# Substitutions in a nanobody designed against a HicB family antitoxin

Target, a type II toxin-antitoxin system HicB family antitoxin from a Chloroflexota bacterium: MKLEEYLAIPYRLVAYSAEAADGTWRRYAAYPEIGCVSEADTPWEAQEQLEEQRVRYIIDHVQRGEPIPVPRPPLKSLTTVLDVERLGFARWLVETEQLNEGE

Starting nanobody (VHH) binder: QVQLQESGGGLVMTGGSLRLSCAVSGRTLDIKTMAWFRQAPGKEREFVSGMKLSDGKTYSADSVKDRFTISRDKTKNTVYLQMNSLKPEDTAVYYCAASNIDVEPFIPREEFYAYWGQGTQVTVSS

Backbone model:
Amino acid sequence: MKLEEYLAIPYRLVAYSAEAADGTWRRYAAYPEIGCVSEADTPWEAQEQLEEQRVRYIIDHVQRGEPIPVPRPPLKSLTTVLDVERLGFARWLVETEQLNEGE
Amino acid sequence: QVQLQESGGGLVMTGGSLRLSCAVSGRTLDIKTMAWFRQAPGKEREFVSGMKLSDGKTYSADSVKDRFTISRDKTKNTVYLQMNSLKPEDTAVYYCAASNIDVEPFIPREEFYAYWGQGTQVTVSS
Repeated sequence: MKLEEYLAIPYRLVAYSAEAADGTWRRYAAYPEIGCVSEADTPWEAQEQLEEQRVRYIIDHVQRGEPIPVPRPPLKSLTTVLDVERLGFARWLVETEQLNEGE
Repeated sequence: QVQLQESGGGLVMTGGSLRLSCAVSGRTLDIKTMAWFRQAPGKEREFVSGMKLSDGKTYSADSVKDRFTISRDKTKNTVYLQMNSLKPEDTAVYYCAASNIDVEPFIPREEFYAYWGQGTQVTVSS
């Protein structure tokens, strides 16, 4: 499976909001199937942080040759699902680090 | 790579007590939160009690907070649920769960837990 295909796996998204003791609202986003979670002041920020964690998780596991959970097949249309900027970042890492782009 | 194994379930009379145990093994370094959930027949799985491992602070569902106590033995990598004053409505399969997530405030939702035991049956008879 190529890096682009791993990045297109639709993991189960959890989003949750809770009121902290000081009266502020905290926003959480998670991919439990890969153990990623984010916390931020807004849902958008939590989602952005979560996507960054997902990409790093996948790149780290590919680099180490460790298994990546595939609970559902990768989506076929990357442009409708993935953050194009984050996909470009992952490709840049492959080109400048030790991962080969054309996998 | 984290494995959870519950034990201590069984049949008990109303008003009785049980202590459930959850042995934790494998790659435990990243575990930050432990919790107990339960599922009664025909119902959704619900939060019972949880603990943040960093400071030992505990949280319990209102329906059990005066009767159930979560605790931990660091030396044995074991988490316990002491259940007192048991009622027939406590009859359920009890699950131990673990999470790499430690957020404030504590989130009592099963969706945030990545590791689960197989469950142990607790039956409270009249």

The target site comprised strand residues V14, Y16, R26, Y28, A30, G35, C36 and V37, and loop residues R12, P32, E33, I34 and P67. All structures and outcomes here came from computation, and none from measurement. Numbering is sequential along each chain and follows no antibody scheme. Substitutions were made in the binder, in CDR3 unless noted, and each design was compared with the running best. This was initially the starting nanobody, which could not be placed reliably on the target.

## 1. Positions 107 and 109

The first design changed I to V at position 107 and R to V at 109, neither of which had defined contacts. The pair was predicted to be neutral and was not kept. Both valines lay against target Y16, without improving the ranking.

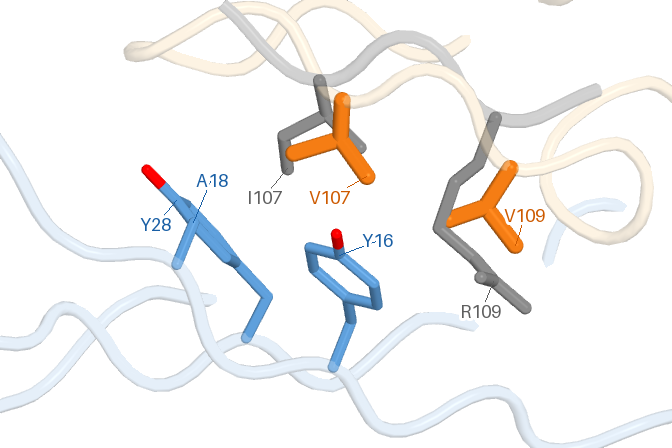
I to V at 107 and R to V at 109 near target Y16 and Y28, with old side chains gray, new ones orange and target residues blue. These views use one predicted model apiece and draw its polar contacts as dashes; the description keeps to bonds found in a majority of the models.

## 2. Positions 107 and 109

The same unplaced residues were changed from I to L at position 107 and from R to I at 109. Computed binding went up, and this became the running best. Binder L107 packed against target Y16 and Y28, and binder I109 against Y16. These larger aliphatic side chains probably covered the aromatic rings better than valines did.

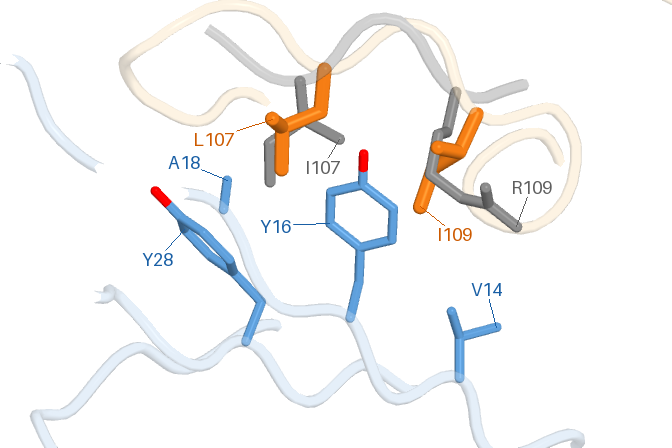
I to L at 107 and R to I at 109 near target V14, Y16 and Y28.

## 3. Positions 101, 104, 109 and 112

This design combined I to M at position 101, E to D at 104, I to V at 109 and F to M at 112. Binder I101 had touched target P32, G35 and V37, and binder E104 had a backbone hydrogen bond to target Y28. Binder I109 had rested on target Y16, and F112 on target V14 and A30. Predicted affinity fell sharply. No reliable pose remained, perhaps because several hydrophobic contacts were reshaped at once.

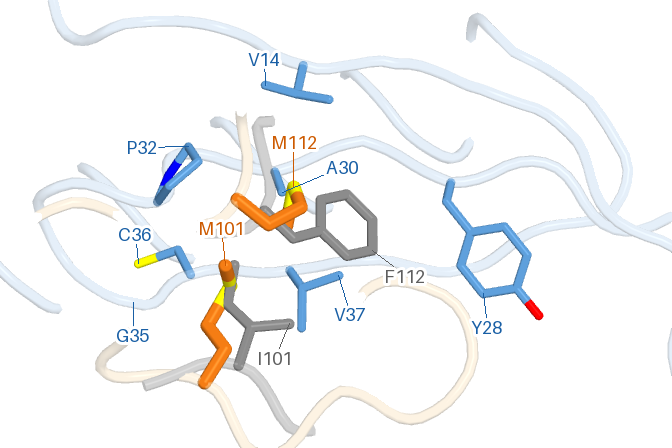
I to M at 101 and F to M at 112 near target V14, A30, P32 and V37.

## 4. Positions 34, 105, 107 and 108

The substitutions were M to I at position 34 (CDR1), P to E at 105, L to I at 107 and P to R at 108. Binder P105 had grazed target Y28, L107 had covered target Y16 and Y28, and the others had no steady contact. The design ranked worse. Binder E105 formed a salt bridge with target R26, and F106 settled on target Y16, Y28 and V37. However, binder I107 made no lasting contact and the E104 hydrogen bond disappeared, losses that may have outweighed the gains.

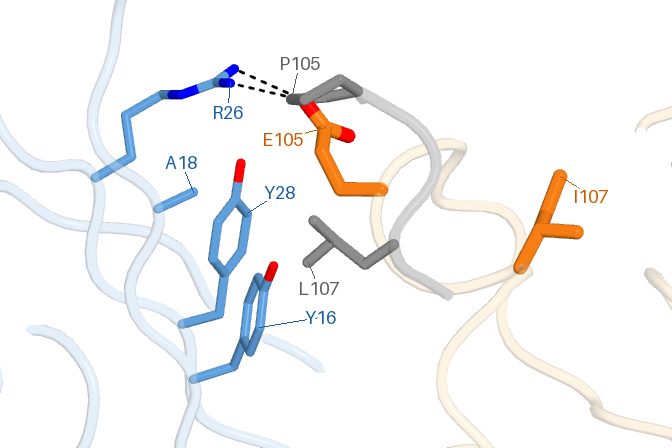
P to E at 105 and L to I at 107 near target Y16, R26 and Y28.

## 5. Positions 101, 109, 112 and 113

Next came I to R at position 101, I to M at 109, F to L at 112 and Y to R at 113. The first three had provided hydrophobic packing, while binder Y113 had brushed target R12. The modelled interaction became much weaker, with no dependable pose. A charge at 101 probably suited the nonpolar patch around target V37 poorly.

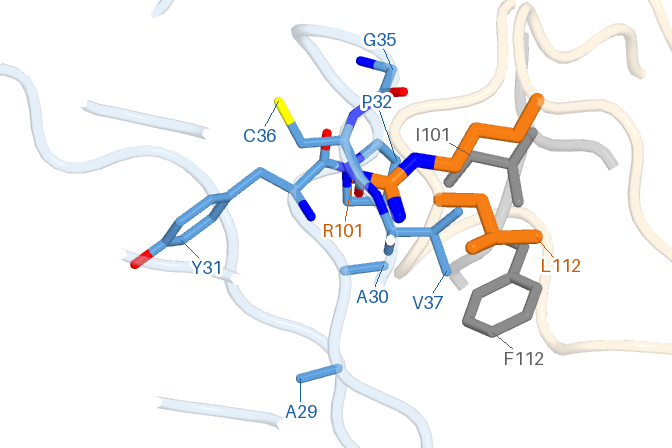
I to R at 101 and F to L at 112, overlaid on the earlier pose near target A30, P32 and V37.

## 6. Positions 29, 34, 107 and 108

In CDR1, L to G at position 29 and M to V at 34 accompanied the CDR3 substitutions L to I at 107 and P to R at 108. Only binder L107 had held the target, at Y16 and Y28. Computed binding went down and the pose became uncertain. Isoleucine branches closer to the backbone than leucine and may have fitted these rings less well.

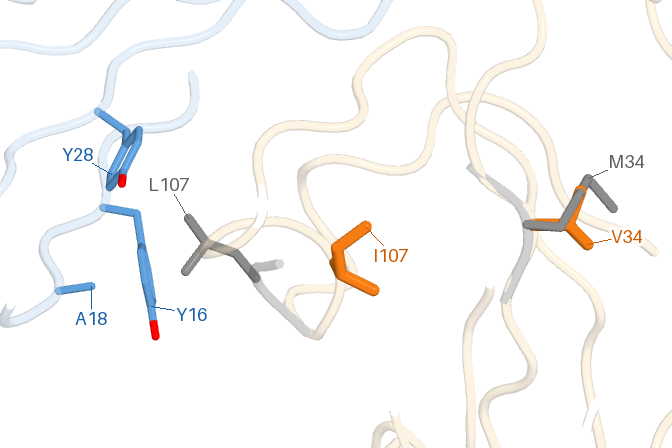
L to I at 107 and M to V at 34, overlaid on the earlier pose near target Y16 and Y28.

## 7. Positions 104 and 113

E to D at position 104 was paired with Y to S at 113. The old residues had made a backbone hydrogen bond to target Y28 and a slight contact with target R12, respectively. The pair was predicted to be strongly deleterious, leaving no reliable pose. Those modest contacts did not explain so large a loss.

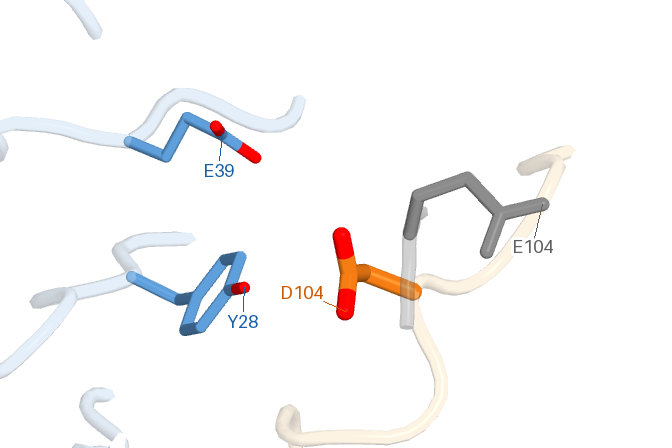
E to D at 104, overlaid on the earlier pose near target Y28 and E39.

## 8. Positions 107 and 113

This design carried L to V at position 107, which had packed against target Y16 and Y28, and Y to F at 113, which had skimmed target R12. It ranked worse and could not be placed with confidence. Valine's shorter reach or the missing tyrosine hydroxyl could have been responsible.

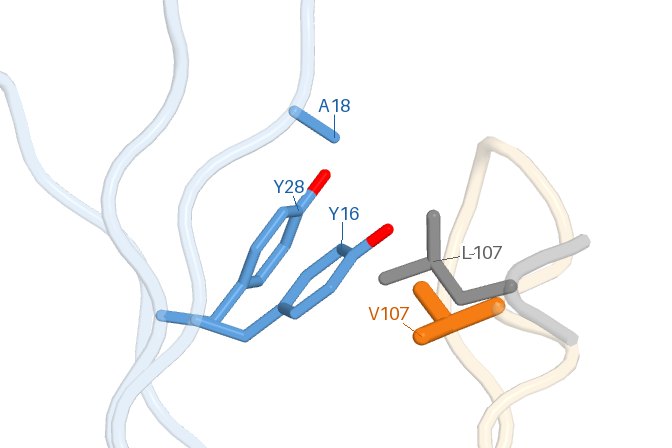
L to V at 107 near target Y16 and Y28.

## 9. Positions 29, 105, 107 and 109

L to G at position 29 (CDR1) joined P to E at 105, L to I at 107 and I to V at 109. Binder L29 had no steady contact, while the others had touched target Y16, Y28 or both. Predicted affinity dropped steeply and the pose was lost, possibly because both aliphatic contacts with Y16 were disturbed.

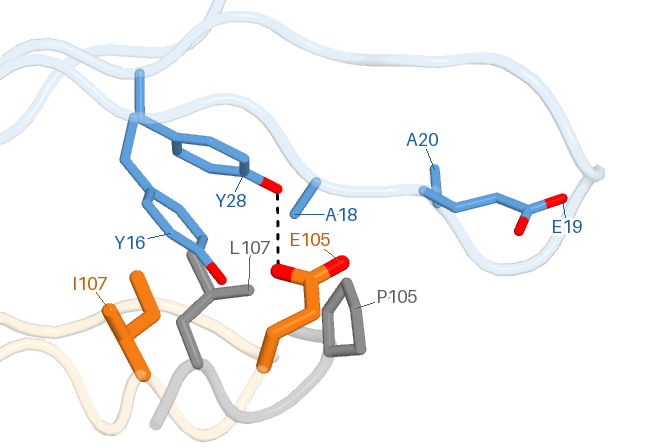
L to I at 107 and P to E at 105 near target Y16, A18 and Y28.

## 10. Positions 101, 103, 105 and 109

The substitutions were I to Y at position 101, V to P at 103, P to R at 105 and I to V at 109. Binder V103 had lain against target Y28 and V37, and the others had touched target P32, G35, V37, Y28 and Y16 between them. Computed binding went far down, without a settled pose. A bulky ring at 101 or a relocated proline may have distorted the loop.

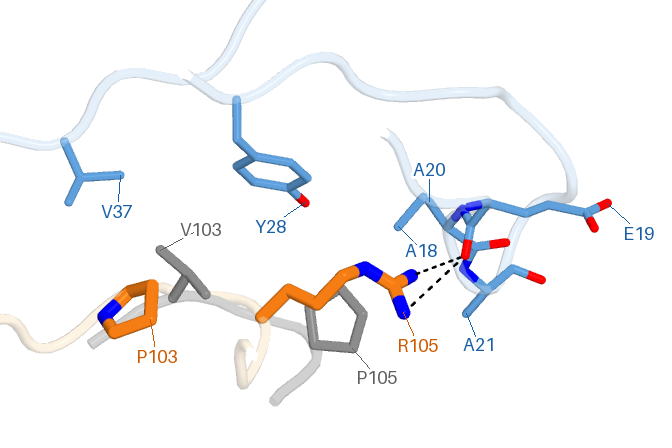
P to R at 105 and V to P at 103 near target Y28 and V37.

## 11. Positions 100 and 105

N to L at position 100 was combined with P to E at 105. The old residues had only grazed target G35 and Y28, respectively. The modelled interaction became much stronger, making this the running best. Binder L100 packed against target I34 and G35, E105 touched target Y28 lightly, and the E104 hydrogen bond was lost. New hydrophobic packing at 100 was a plausible cause, although neither substitution was tested alone.

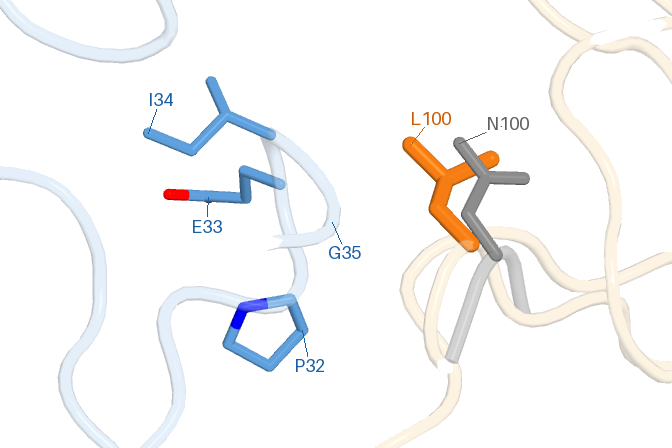
N to L at 100 near target P32, E33, I34 and G35.

## 12. Positions 101 and 111

This design changed I to L at position 101 and E to I at 111. Binder I101 had covered target P32, G35 and V37, while E111 had packed on target V14 with a backbone hydrogen bond to target R12. It ranked far worse. Those contacts survived and binder L101 also reached target A30. Binder F112 traded A30 for target Y16, and V103 left target Y28. Shifted packing, or loss of a negative charge near R12, may have been costly.

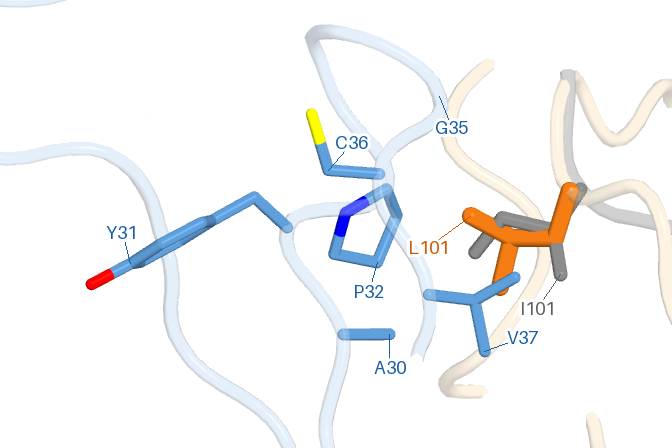
I to L at 101 near target A30, P32, G35 and V37.

## 13. Positions 100 and 103

L to F at position 100 and V to F at 103 replaced residues that had touched target I34 and G35, and target Y28 and V37, respectively. Predicted affinity fell greatly. Binder F100 retained only target I34, F103 had no steady contact, and L107 lost target Y16. The rings were probably too bulky for this close fit.

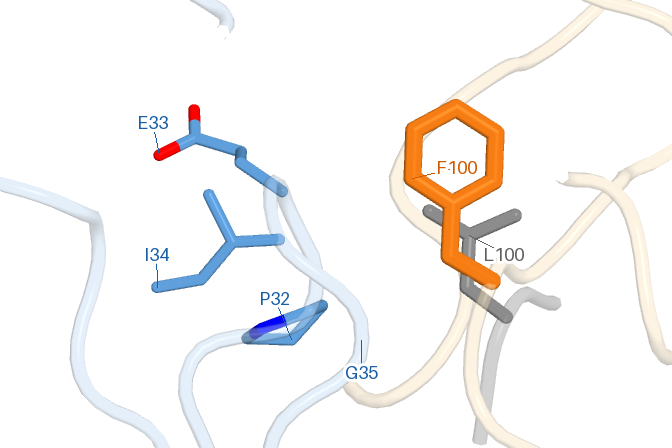
L to F at 100 near target I34 and G35.

## 14. Positions 101, 109, 111 and 115

Here the substitutions were I to T at position 101, I to F at 109, E to Y at 111 and Y to D at 115. The first three had engaged the target around V37, Y16 and R12, respectively, and binder Y115 had brushed target E33. The set was predicted to be highly deleterious and gave no trustworthy pose. Polar threonine on a nonpolar patch, or aspartate near E33, may have contributed.

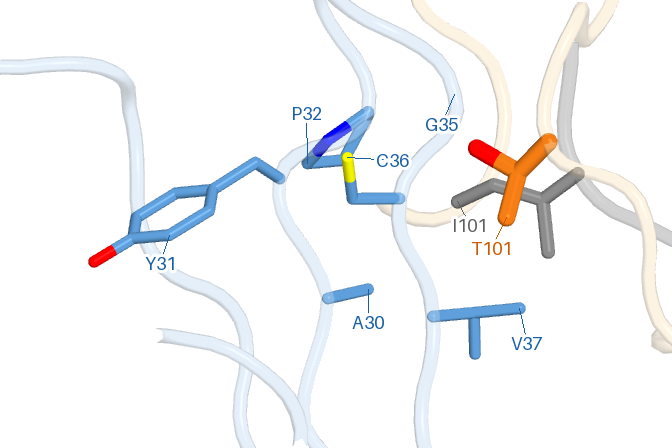
I to T at 101, overlaid on the earlier pose near target P32, G35 and V37.

## 15. Positions 101, 112, 114 and 115

I to V at position 101 came with F to Y at 112, A to R at 114 and Y to Q at 115. Binder A114 had sat against target P32 and E33, and the others had touched the target around V37, V14 and E33, respectively. Computed binding went down sharply, and no pose was clear. Arginine may have been too large for alanine's place.

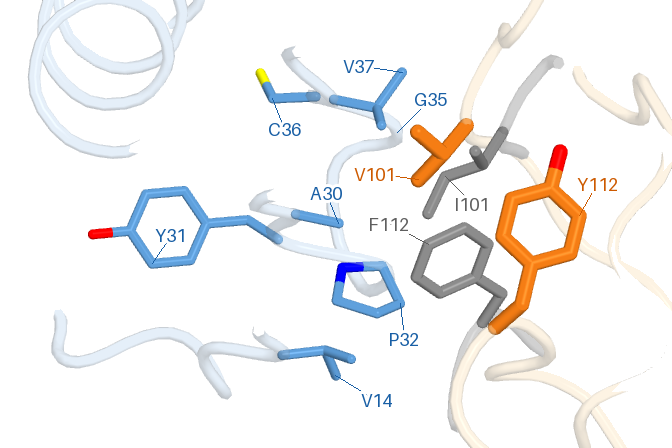
I to V at 101 and F to Y at 112, overlaid on the earlier pose near target V14, A30, P32 and V37.

## 16. Positions 100 and 111

This design paired L to R at position 100, which had covered target I34 and G35, with E to V at 111, which had engaged target R12 and V14. The modelled interaction weakened greatly. Both positions kept their partners and binder F112 gained target Y16, so contacts did not explain the result. The added positive charge and lost negative charge may have mattered.

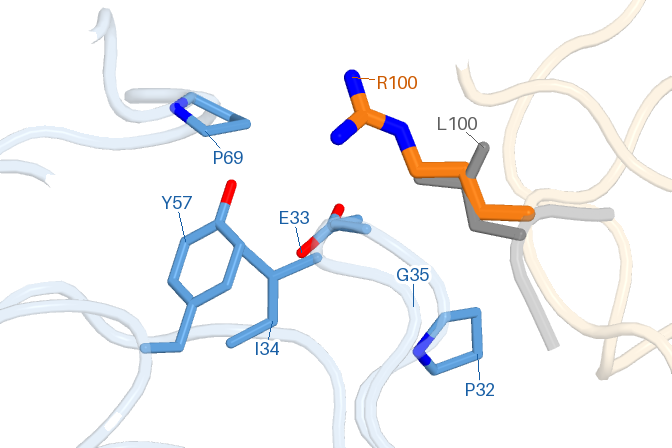
L to R at 100 near target E33, I34 and G35.

## 17. Positions 107 and 112

L to E at position 107 and F to Y at 112 altered residues that had rested on target Y16 and Y28, and target V14 and A30, respectively. The design ranked much worse. Binder E107 disengaged and F106 took over the tyrosines, while Y112 merely grazed target P32 and V103 lost target V37. The added polar groups probably suited these hydrophobic surfaces poorly.

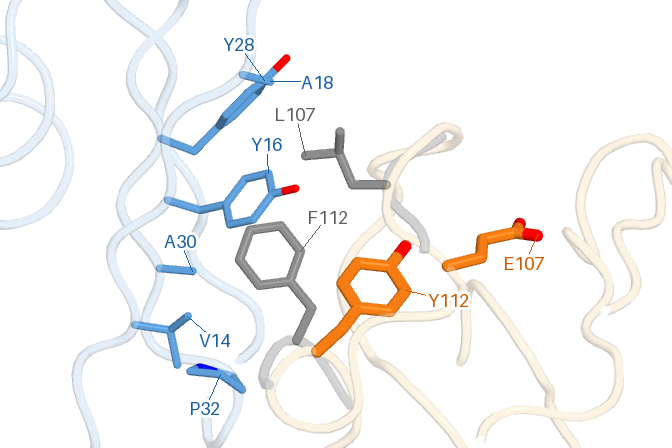
F to Y at 112 and L to E at 107 near target V14, Y16, Y28 and A30.

## 18. Positions 33, 52, 106 and 108

The substitutions were T to V at position 33 (CDR1), K to R at 52 (CDR2), F to L at 106 and P to R at 108. None of the old residues had a steady target contact. Predicted affinity rose, and this became the running best. Of the new residues only binder L106 engaged, taking over target Y16 and Y28 from L107. Binder F112 gained target Y16, Y113 formed a backbone hydrogen bond to target R12, and V103 left target Y28. The loop apparently found a better fit, though no substitution could be credited alone.

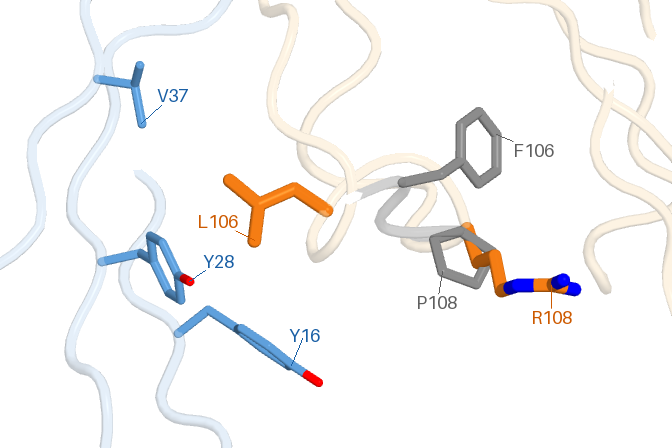
F to L at 106 and P to R at 108, with the old binder overlaid on the new pose near target Y16, Y28 and V37.

## 19. Positions 29, 54, 102 and 107

This design carried L to F at position 29 (CDR1), S to K at 54 (CDR2), D to G at 102 and L to I at 107, all at positions without lasting target contact. Computed binding was essentially unchanged, and the substitutions were not kept. The new residues also stayed off the target. Isoleucine at 107 was probably tolerated because binder L106 now covered the tyrosines.

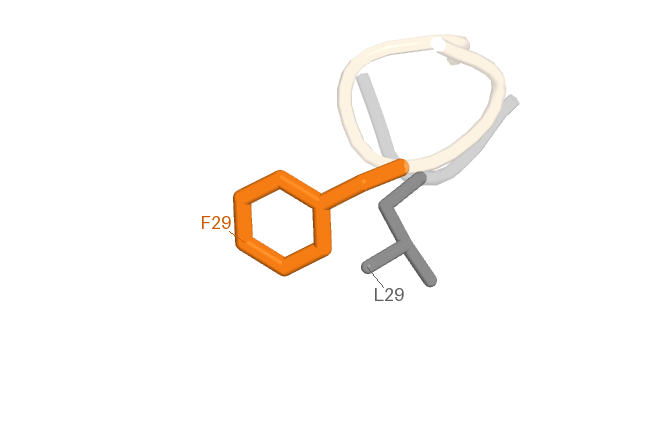
L to F at 29, with no target residue close enough to be drawn.

## The best design and what the predictions favored

Design 18 was the overall best, carrying the substitutions of designs 2, 11 and 18. It ranked far better than the start, with a confidently predicted interface.

Final sequence: QVQLQESGGGLVMTGGSLRLSCAVSGRTLDIKVMAWFRQAPGKEREFVSGMRLSDGKTYSADSVKDRFTISRDKTKNTVYLQMNSLKPEDTAVYYCAASLIDVEELLRIEEFYAYWGQGTQVTVSS

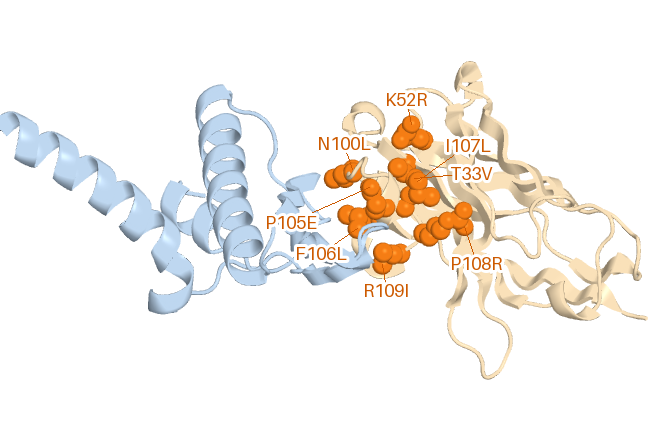
The final complex, with the target pale blue, the binder pale orange and side chains that differ from the start as orange spheres.

The predictions favored a largely hydrophobic CDR3 face. Medium-sized aliphatic side chains carried much of it: binder L100 on target I34 and G35, I101 on target P32, G35 and V37, and V103 on target V37. Target Y16 and Y28 were best served by a leucine, finally at binder position 106, with I109 also on Y16. Binder F112 supplied an aromatic ring for target V14, Y16 and A30, and the small A114 fitted against target P32 and E33.

Polar contacts complemented this packing. Binder E105 formed a salt bridge with target R26, while E111 and Y113 made backbone hydrogen bonds to target R12, with E111 also resting on target V14. In CDR1, binder R27 packed against target P67.

Because substitutions always came in groups, the cautions are inferences. The predictions favored keeping binder I101, E111 and F112, since every design that replaced any of them ranked far worse. They also argued against bulky rings at 100 and 103, arginine at 100, and shortening or charging the side chains that cover the target's tyrosines.